# Substitutions in a nanobody against a DUF2492 domain-containing protein

The target is a DUF2492 domain-containing protein from Gammaproteobacteria.

Target sequence: MQTTESRHGHDVLNLIADASTPFTIKTLHAYVEQHWGTNVHFHTCKLNDLSLEALITFLLSRNKITLDGDNLHTNRDKICQH

Starting nanobody, numbered sequentially along the chain: QGQLVESGGGLVQPGGSLRLSCADAGDTSRLYVMAWYRQAPGKERELVARISLLGSTNYADFVKGRFTISRDNAKSTLYLQMNSLKPEDTAMYYCARIILYLNNKSYWGQGTRVTVSA

Here is the predicted structure of the unmutated complex.
Amino acid sequence: MQTTESRHGHDVLNLIADASTPFTIKTLHAYVEQHWGTNVHFHTCKLNDLSLEALITFLLSRNKITLDGDNLHTNRDKICQH
Amino acid sequence: QGQLVESGGGLVQPGGSLRLSCADAGDTSRLYVMAWYRQAPGKERELVARISLLGSTNYADFVKGRFTISRDNAKSTLYLQMNSLKPEDTAMYYCARIILYLNNKSYWGQGTRVTVSA
């Protein structure tokens, strides 16, 4: 059994983008823990070994995702090609 | 990045209470892990409390039970409620933004002074 998965941050961008009901940070954490595990880690083109919280902060800082009130949205024009 | 501005410090007697506030002019505090640090003269800055994006809190051993960190995301304001203050709590208190993906690099305000003495 894999106890730690490293997923590309694109998986989270796509999850947010494809959601029929927008995620909040809280509901995103719940979904990821339920479906990908409580210890899942992420990588991007530049960074490795990110917790979900670290990834969310990074994506917000790079304007890859945005908050509208409490609702997360993916900025599709900013999706990393690497 | 907006400037973090602390307020609410002052002179208080032992056993008293203060509520510190931290305003984020850039309205970005809800996008980051936030914390309170303190520094007494001649000592290193030390973590007092932190709050995650989810609202989970973590406290230094010396303050747990007496202080409460909270934030109001609608107002982009971070708080530290300090009760049962002791002379050893005398310090400059700083609001900080913690950047998890930059190995917990912290960005600090200018601080607010808390003095606990008779």

Every structure and binding outcome here comes from prediction rather than measurement.

## Trial 1: R30Y and L53I

The starting nanobody, our first reference, has no reliable pose, so we cannot assign contacts to its R30 in CDR1 or L53 in CDR2. The thing to know about R30Y with L53I is that the pair strengthens the predicted interaction.

I53 lies against the target's helical residues I25, E53, I56 and T57, with a backbone hydrogen bond to E53, while Y30 finds no consistent partner. A branched hydrocarbon plausibly suits that largely nonpolar patch, though the two substitutions cannot be credited separately. Both carry forward in the new reference.

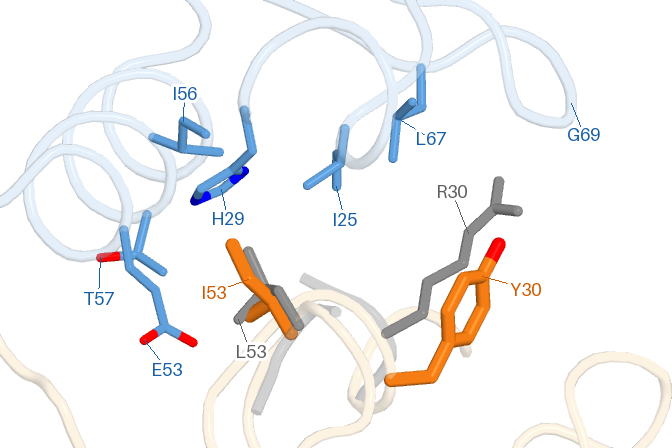
L53I and R30Y, with old side chains in gray, new ones in orange, and target residues including I25, E53, I56 and T57 in blue. These views use one predicted model apiece and draw its polar contacts as dashes; the discussion ignores those that don't recur across predictions.

## Trial 2: I53V and Y101F

I53V trims a carbon from the side chain facing target I25 and I56. Y101F removes the hydroxyl from a CDR3 tyrosine that contacts target L47, T57, F58 and S61 and hydrogen-bonds to S61. What the pair does, basically, is reduce predicted binding sharply.

The nanobody no longer has a dependable placement. Looser packing at position 53, loss of the hydrogen bond, or both could be responsible.

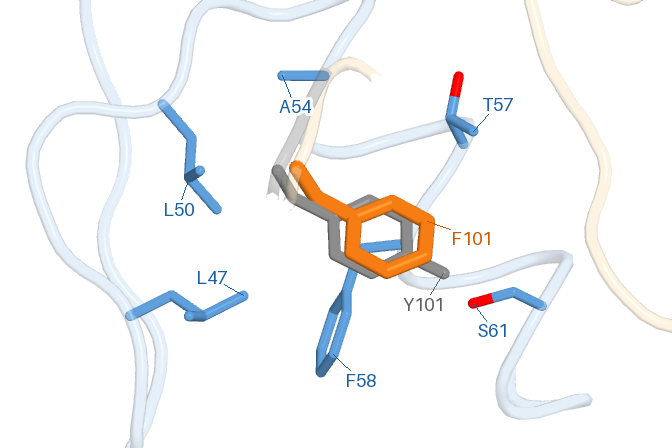
Y101F beside target L47, T57, F58 and S61.

## Trial 3: Y101V

Here Y101 alone changes, exchanging the ring that rests on target L47, T57, F58 and S61 for a small branched side chain. The modelled interaction loses a great deal of strength against the reference.

No convincing pose remains. Valine is probably too short to cover the same surface, and its side chain cannot hydrogen-bond to target S61.

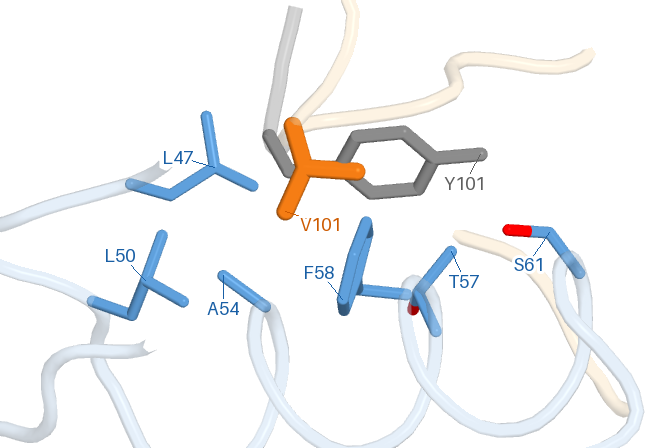
Y101V with target L47, A54, T57, F58 and S61.

## Trial 4: I53H

Histidine replaces the binder's I53, which nestles among target I25, E53, I56 and T57. Set against the reference, the variant's predicted binding is judged far worse.

Its position on the target becomes uncertain. My reading is that a flat, polar imidazole fits poorly where an aliphatic side chain meets two target isoleucines.

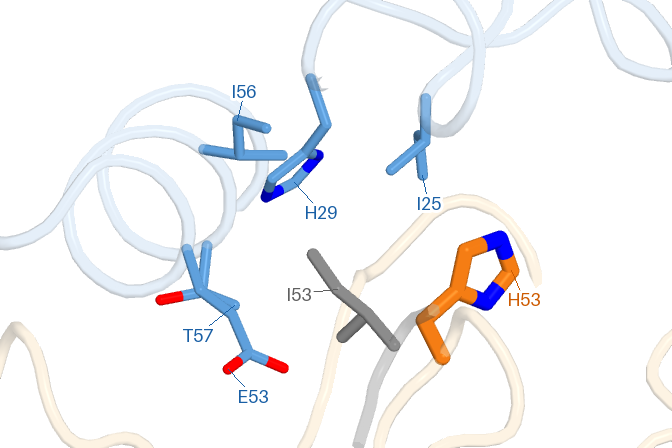
I53H laid onto the reference pose, near target I25, E53, I56 and T57.

## Trial 5: V33P and L54F

V33 in CDR1, which only grazes target E53, becomes proline. L54 in CDR2, which leans on target I25, K26 and H29, becomes phenylalanine. With both substitutions, the modelled complex seems much more loosely bound.

There is no trustworthy pose from which to read a cause. Proline restricts the backbone and phenylalanine adds bulk, but this trial cannot tell us whether the trouble lies in either one or in their combination on this background.

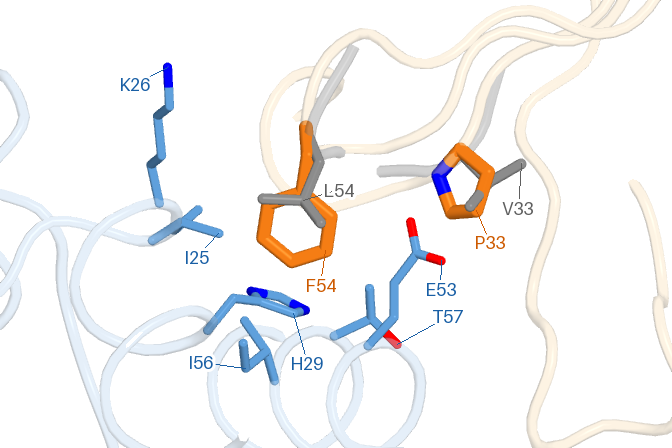
L54F and V33P laid onto the reference pose, near target I25, K26, H29 and E53.

## Trial 6: I53V and Y101L

I53V shortens the side chain beside target I25 and I56, while Y101L replaces the tyrosine that meets target F58 and hydrogen-bonds to S61. Versus the reference, this variant is predicted to be much the weaker binder.

It finds no settled orientation. Leucine keeps some hydrophobic bulk but offers neither ring nor hydroxyl, which may be enough to explain the loss, although I53V could contribute.

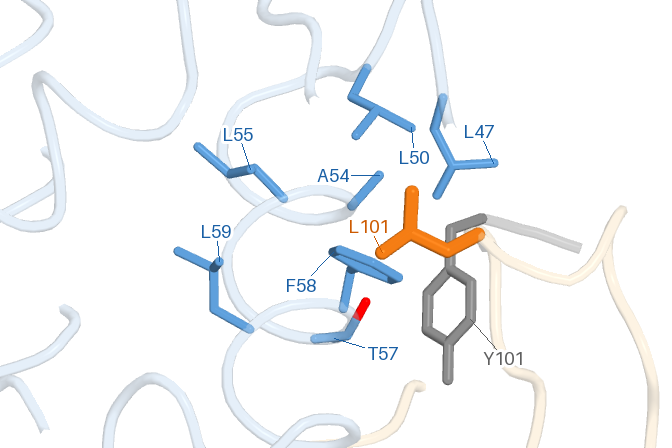
Y101L laid onto the reference pose, near target L47, A54, T57 and F58.

## Trial 7: L54F

Now L54F comes alone, enlarging the leucine that touches target I25, K26 and H29. The thing to know about this substitution is that it greatly strengthens the predicted interaction.

F54 keeps target I25 and H29, gives up K26, and reaches L52, E53 and I56. The binder's V33 also settles against target E53. The broader ring appears to bridge two helical stretches of the target where leucine reaches only one. This result also implicates V33P, in that setting, in the loss in trial 5. F54 joins the reference.

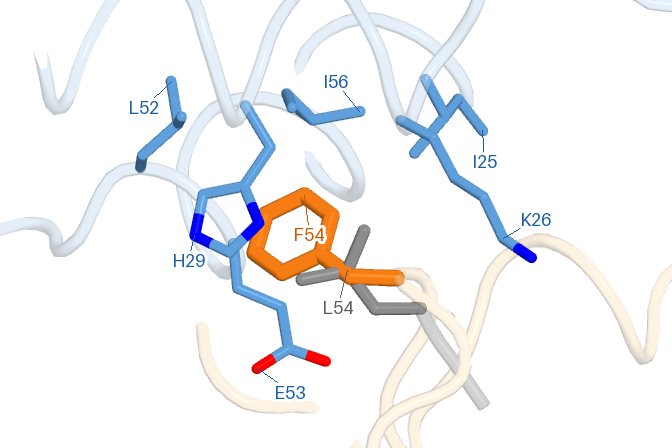
L54F among target I25, K26, H29, L52, E53 and I56.

## Trial 8: L31I and F54L

L31 in CDR1, in only glancing contact with target T57 and L60, becomes isoleucine. F54, which spans target I25, H29, L52, E53 and I56, returns to leucine. Basically, these substitutions reduce predicted binding.

I31 contacts target L60 and S61 and makes a backbone hydrogen bond to T57. However, L54 retreats to target I25, K26 and H29, and the binder's V33 loses its packing against target E53. The new CDR1 contacts apparently fail to compensate for the missing ring, and the reference stands.

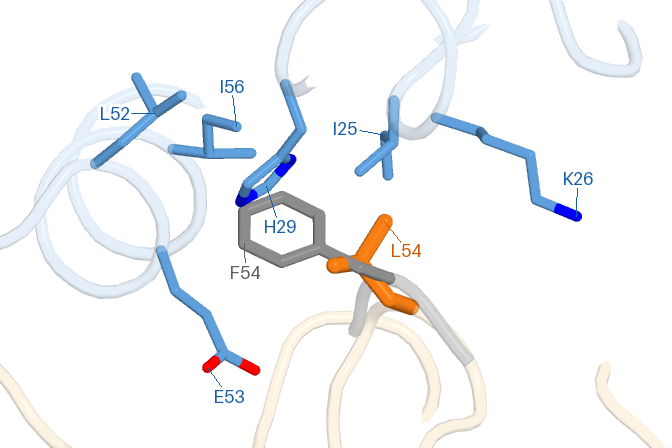
F54L among target I25, K26, H29, L52, E53 and I56.

## Trial 9: V33R and I53M

V33, resting on target E53, becomes arginine, and I53, against target I25, E53, I56 and T57, becomes methionine. The computed interaction loses strength against the reference.

The new contacts look attractive: R33 forms a salt bridge with target E53, and the binder's Y32 picks up target T57. M53 loses T57 but retains the other contacts and the backbone hydrogen bond. Ordering two long, flexible side chains may cost more than the salt bridge returns, but the contacts alone do not explain the result.

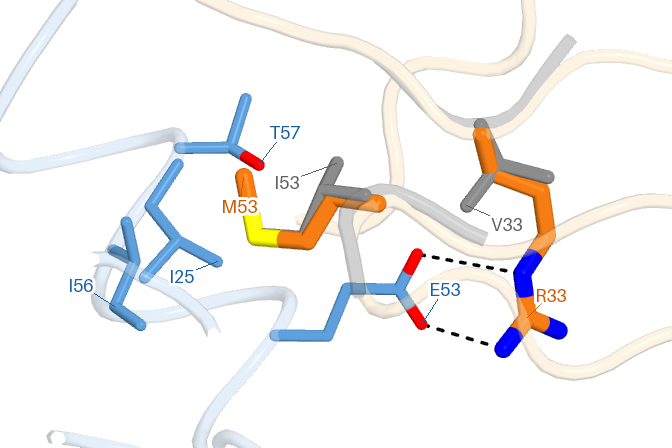
I53M and V33R beside target I25, E53, I56 and T57.

## Trial 10: Y101V

Y101V is tried with F54 in place, again removing the tyrosine that covers target L47, T57, F58 and S61. Compared with the reference, its predicted binding is judged far worse.

As in trial 3, the pose becomes unreliable. Better packing in CDR2 does not seem able to replace what this CDR3 residue supplies.

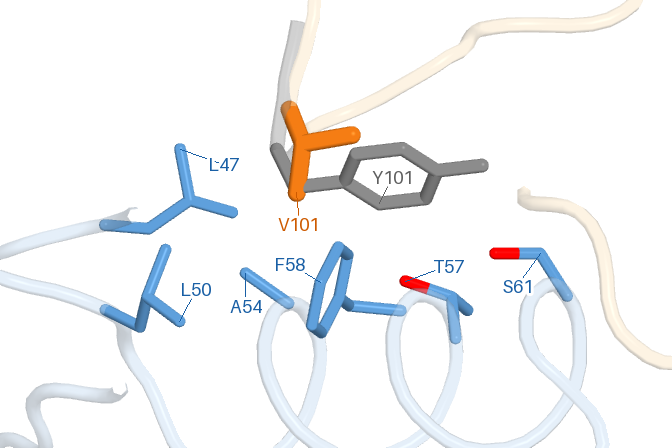
Y101V near target L47, T57, F58 and S61.

## Trial 11: Y30R and L100S

Y30, which has no persistent target contact, reverts to arginine. L100 in CDR3, lying against target E53 and A54, becomes serine. With this pair, the predicted complex seems far more loosely bound.

No well-defined arrangement emerges. A small polar serine could forfeit nonpolar contact with target A54 and loosen the loop next to the binder's Y101, though Y30R is not separated out here.

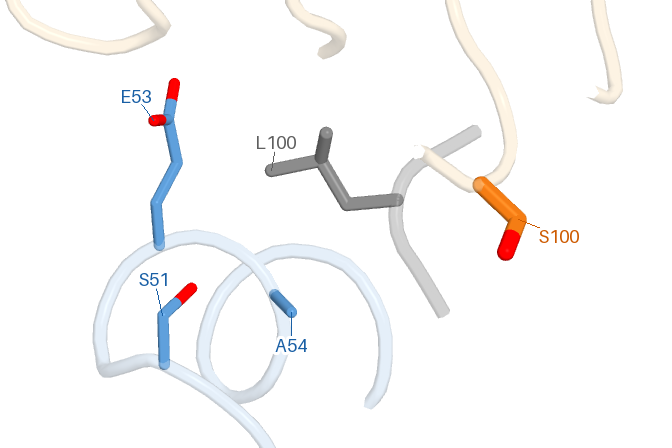
L100S laid onto the reference pose, near target S51, E53 and A54.

## Trial 12: Y30R and L100P

The unengaged Y30 again becomes arginine, and this time proline replaces L100 beside target E53 and A54. Versus the reference, the variant is expected to be the stronger binder.

P100 sits on target A54 and T57, and R30 reaches target S61. Elsewhere, the binder's L31 gains target L67, a strand residue, while I53 loses target I25. This variant differs from the previous one only at position 100, so proline is clearly preferred to serine, perhaps because it offers a nonpolar ring and steadies the loop before Y101. The gain over the reference belongs to the pair, and both carry forward.

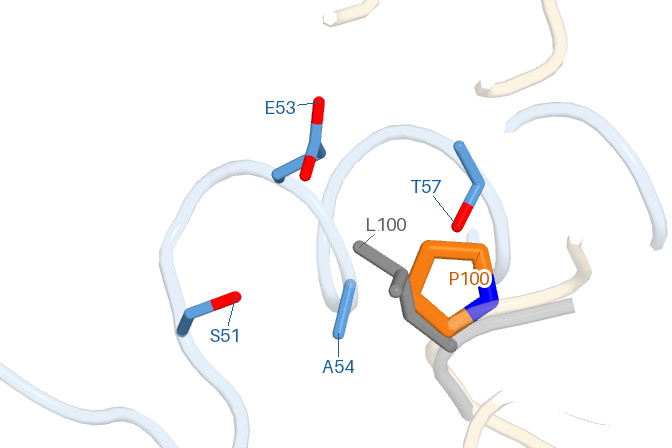
L100P beside target S51, E53, A54 and T57.

## Trial 13: R30N and F54E

R30, touching target S61, becomes asparagine, and F54, among target I25, H29, L52, E53 and I56, becomes glutamate. What this does, basically, is cut predicted binding severely.

The nanobody cannot be placed with any assurance. A carboxylate would probably be unwelcome among hydrophobic side chains and next to the target's own E53, although shortening residue 30 may add to the cost.

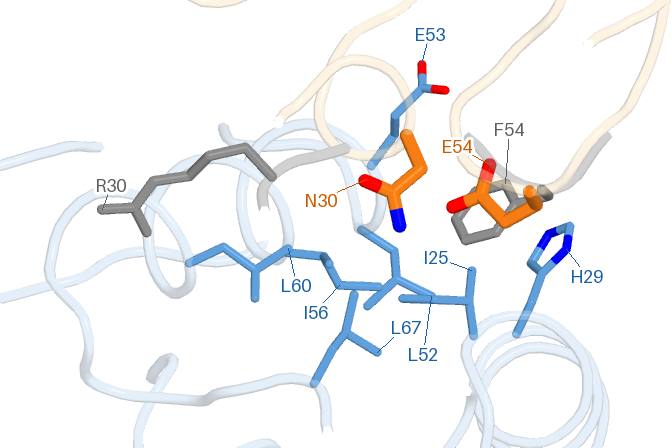
F54E and R30N laid onto the reference pose, with target I25, H29, L52, E53, I56 and L60.

## Trial 14: Y101L

Leucine replaces Y101 with no accompanying substitution, at the site formed by target L47, T57, F58 and S61. The modelled interaction loses much of its strength against the reference.

There is again no credible pose. Hydrophobicity alone seems insufficient here, which suggests that the site needs the flat ring, the hydrogen bond to target S61, or both.

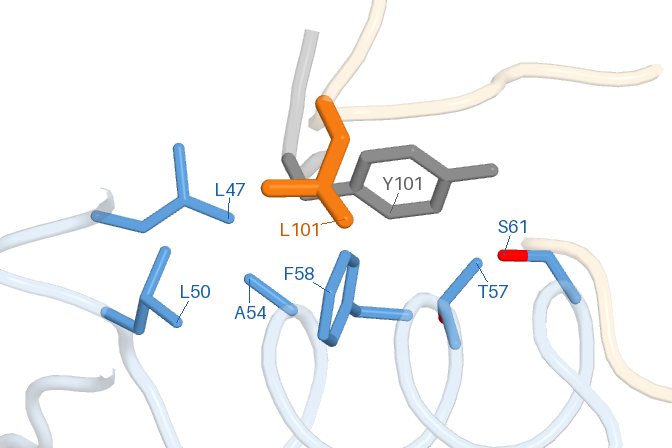
Y101L with target L47, T57, F58 and S61.

## Trial 15: I53Y

Tyrosine replaces I53, which now contacts target E53, I56 and T57 and makes a backbone hydrogen bond to E53. Weighed against the reference, the variant's computed binding is judged far worse.

Its placement is unresolved. The ring is probably too bulky for a spot where the partners approach closely enough for a backbone hydrogen bond, in keeping with the result for histidine.

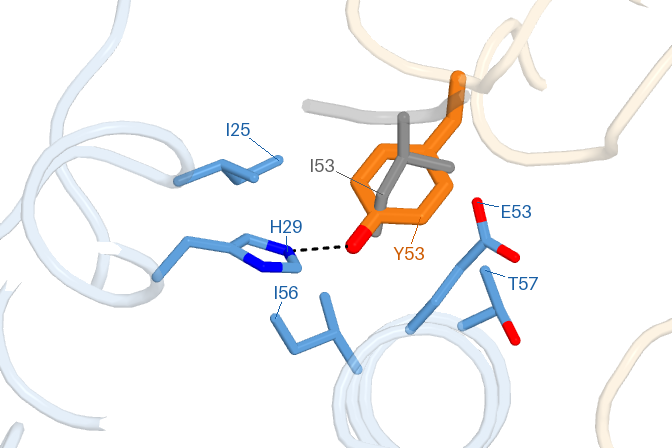
I53Y near target I25, H29, E53, I56 and T57.

## Trial 16: L31S and Y101S

Serine replaces both L31, now against target I25 and L67, and Y101, against target L47, T57, F58 and S61. With these substitutions, the modelled complex seems much more loosely bound.

No clear binding mode survives. Serine has a hydroxyl but is unlikely to put it where tyrosine does, and both substitutions strip away nonpolar surface. Their shares of the loss cannot be separated.

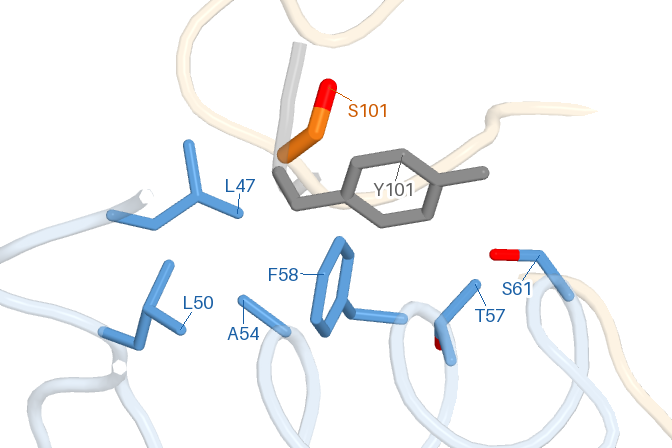
Y101S beside target L47, T57, F58 and S61.

## Trial 17: V33P

Proline replaces V33, which rests against target E53, in a reference now carrying R30, F54 and P100. The predicted complex seems more tightly bound with V33P.

P33 keeps the contact with target E53, and its neighbours adjust. The binder's R50 forms a salt bridge with target E53, Y32 meets target T57, and I53 regains target I25 as L31 lets go of it. Proline may shape CDR1 in a way that helps these residues engage. The variant in trial 5 also has P33 and F54 and differs only in carrying Y30 and L100, so proline's effect apparently depends on one or both of those positions. V33P is kept.

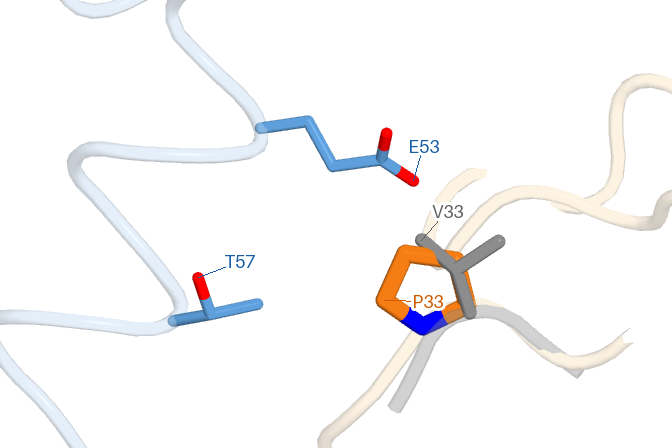
V33P beside target E53 and T57.

## The best design and what the target favors

The best design carries V33P, L53I, L54F and L100P, with position 30 back at its original arginine. Its interface is confidently modelled, and it is predicted to bind far better than the start.

Final sequence: QGQLVESGGGLVQPGGSLRLSCADAGDTSRLYPMAWYRQAPGKERELVARISIFGSTNYADFVKGRFTISRDNAKSTLYLQMNSLKPEDTAMYYCARIIPYLNNKSYWGQGTRVTVSA

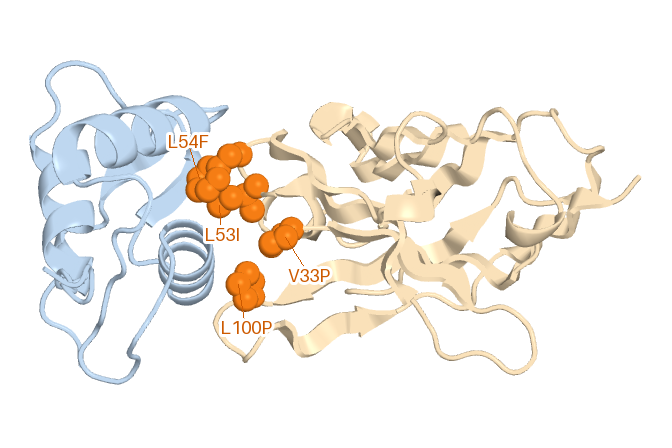
The whole final complex, with the target in pale blue, the binder in pale orange, and side chains that differ from the start as orange spheres.

The predictions favor a binder that covers the target's helical surface through positions 53, 54 and 101. At 53 they favor isoleucine, fitted against target I25, I56 and T57 with a backbone hydrogen bond to target E53. At 54 they favor phenylalanine, whose ring reaches from target I25 and H29 across to L52, E53 and I56. At 101 they favor tyrosine, lying on target T57 and F58 and hydrogen-bonding to S61.

Around that core, the preferred binder has proline at 100 and, with R30 and P100 present, proline at 33. In that setting its Y32 meets target T57 and its R50 pairs with target E53.

The predictions argue most directly against histidine or tyrosine at binder position 53 and valine or leucine at 101. Serine at 100 fares much worse than proline, and glutamate at 54 looks unfavorable, though it is tested only in a pair. An added hydrogen bond or salt bridge does not by itself signal better predicted binding: the variants that gain one while giving up packing at binder position 53 or 54 both fall behind the reference.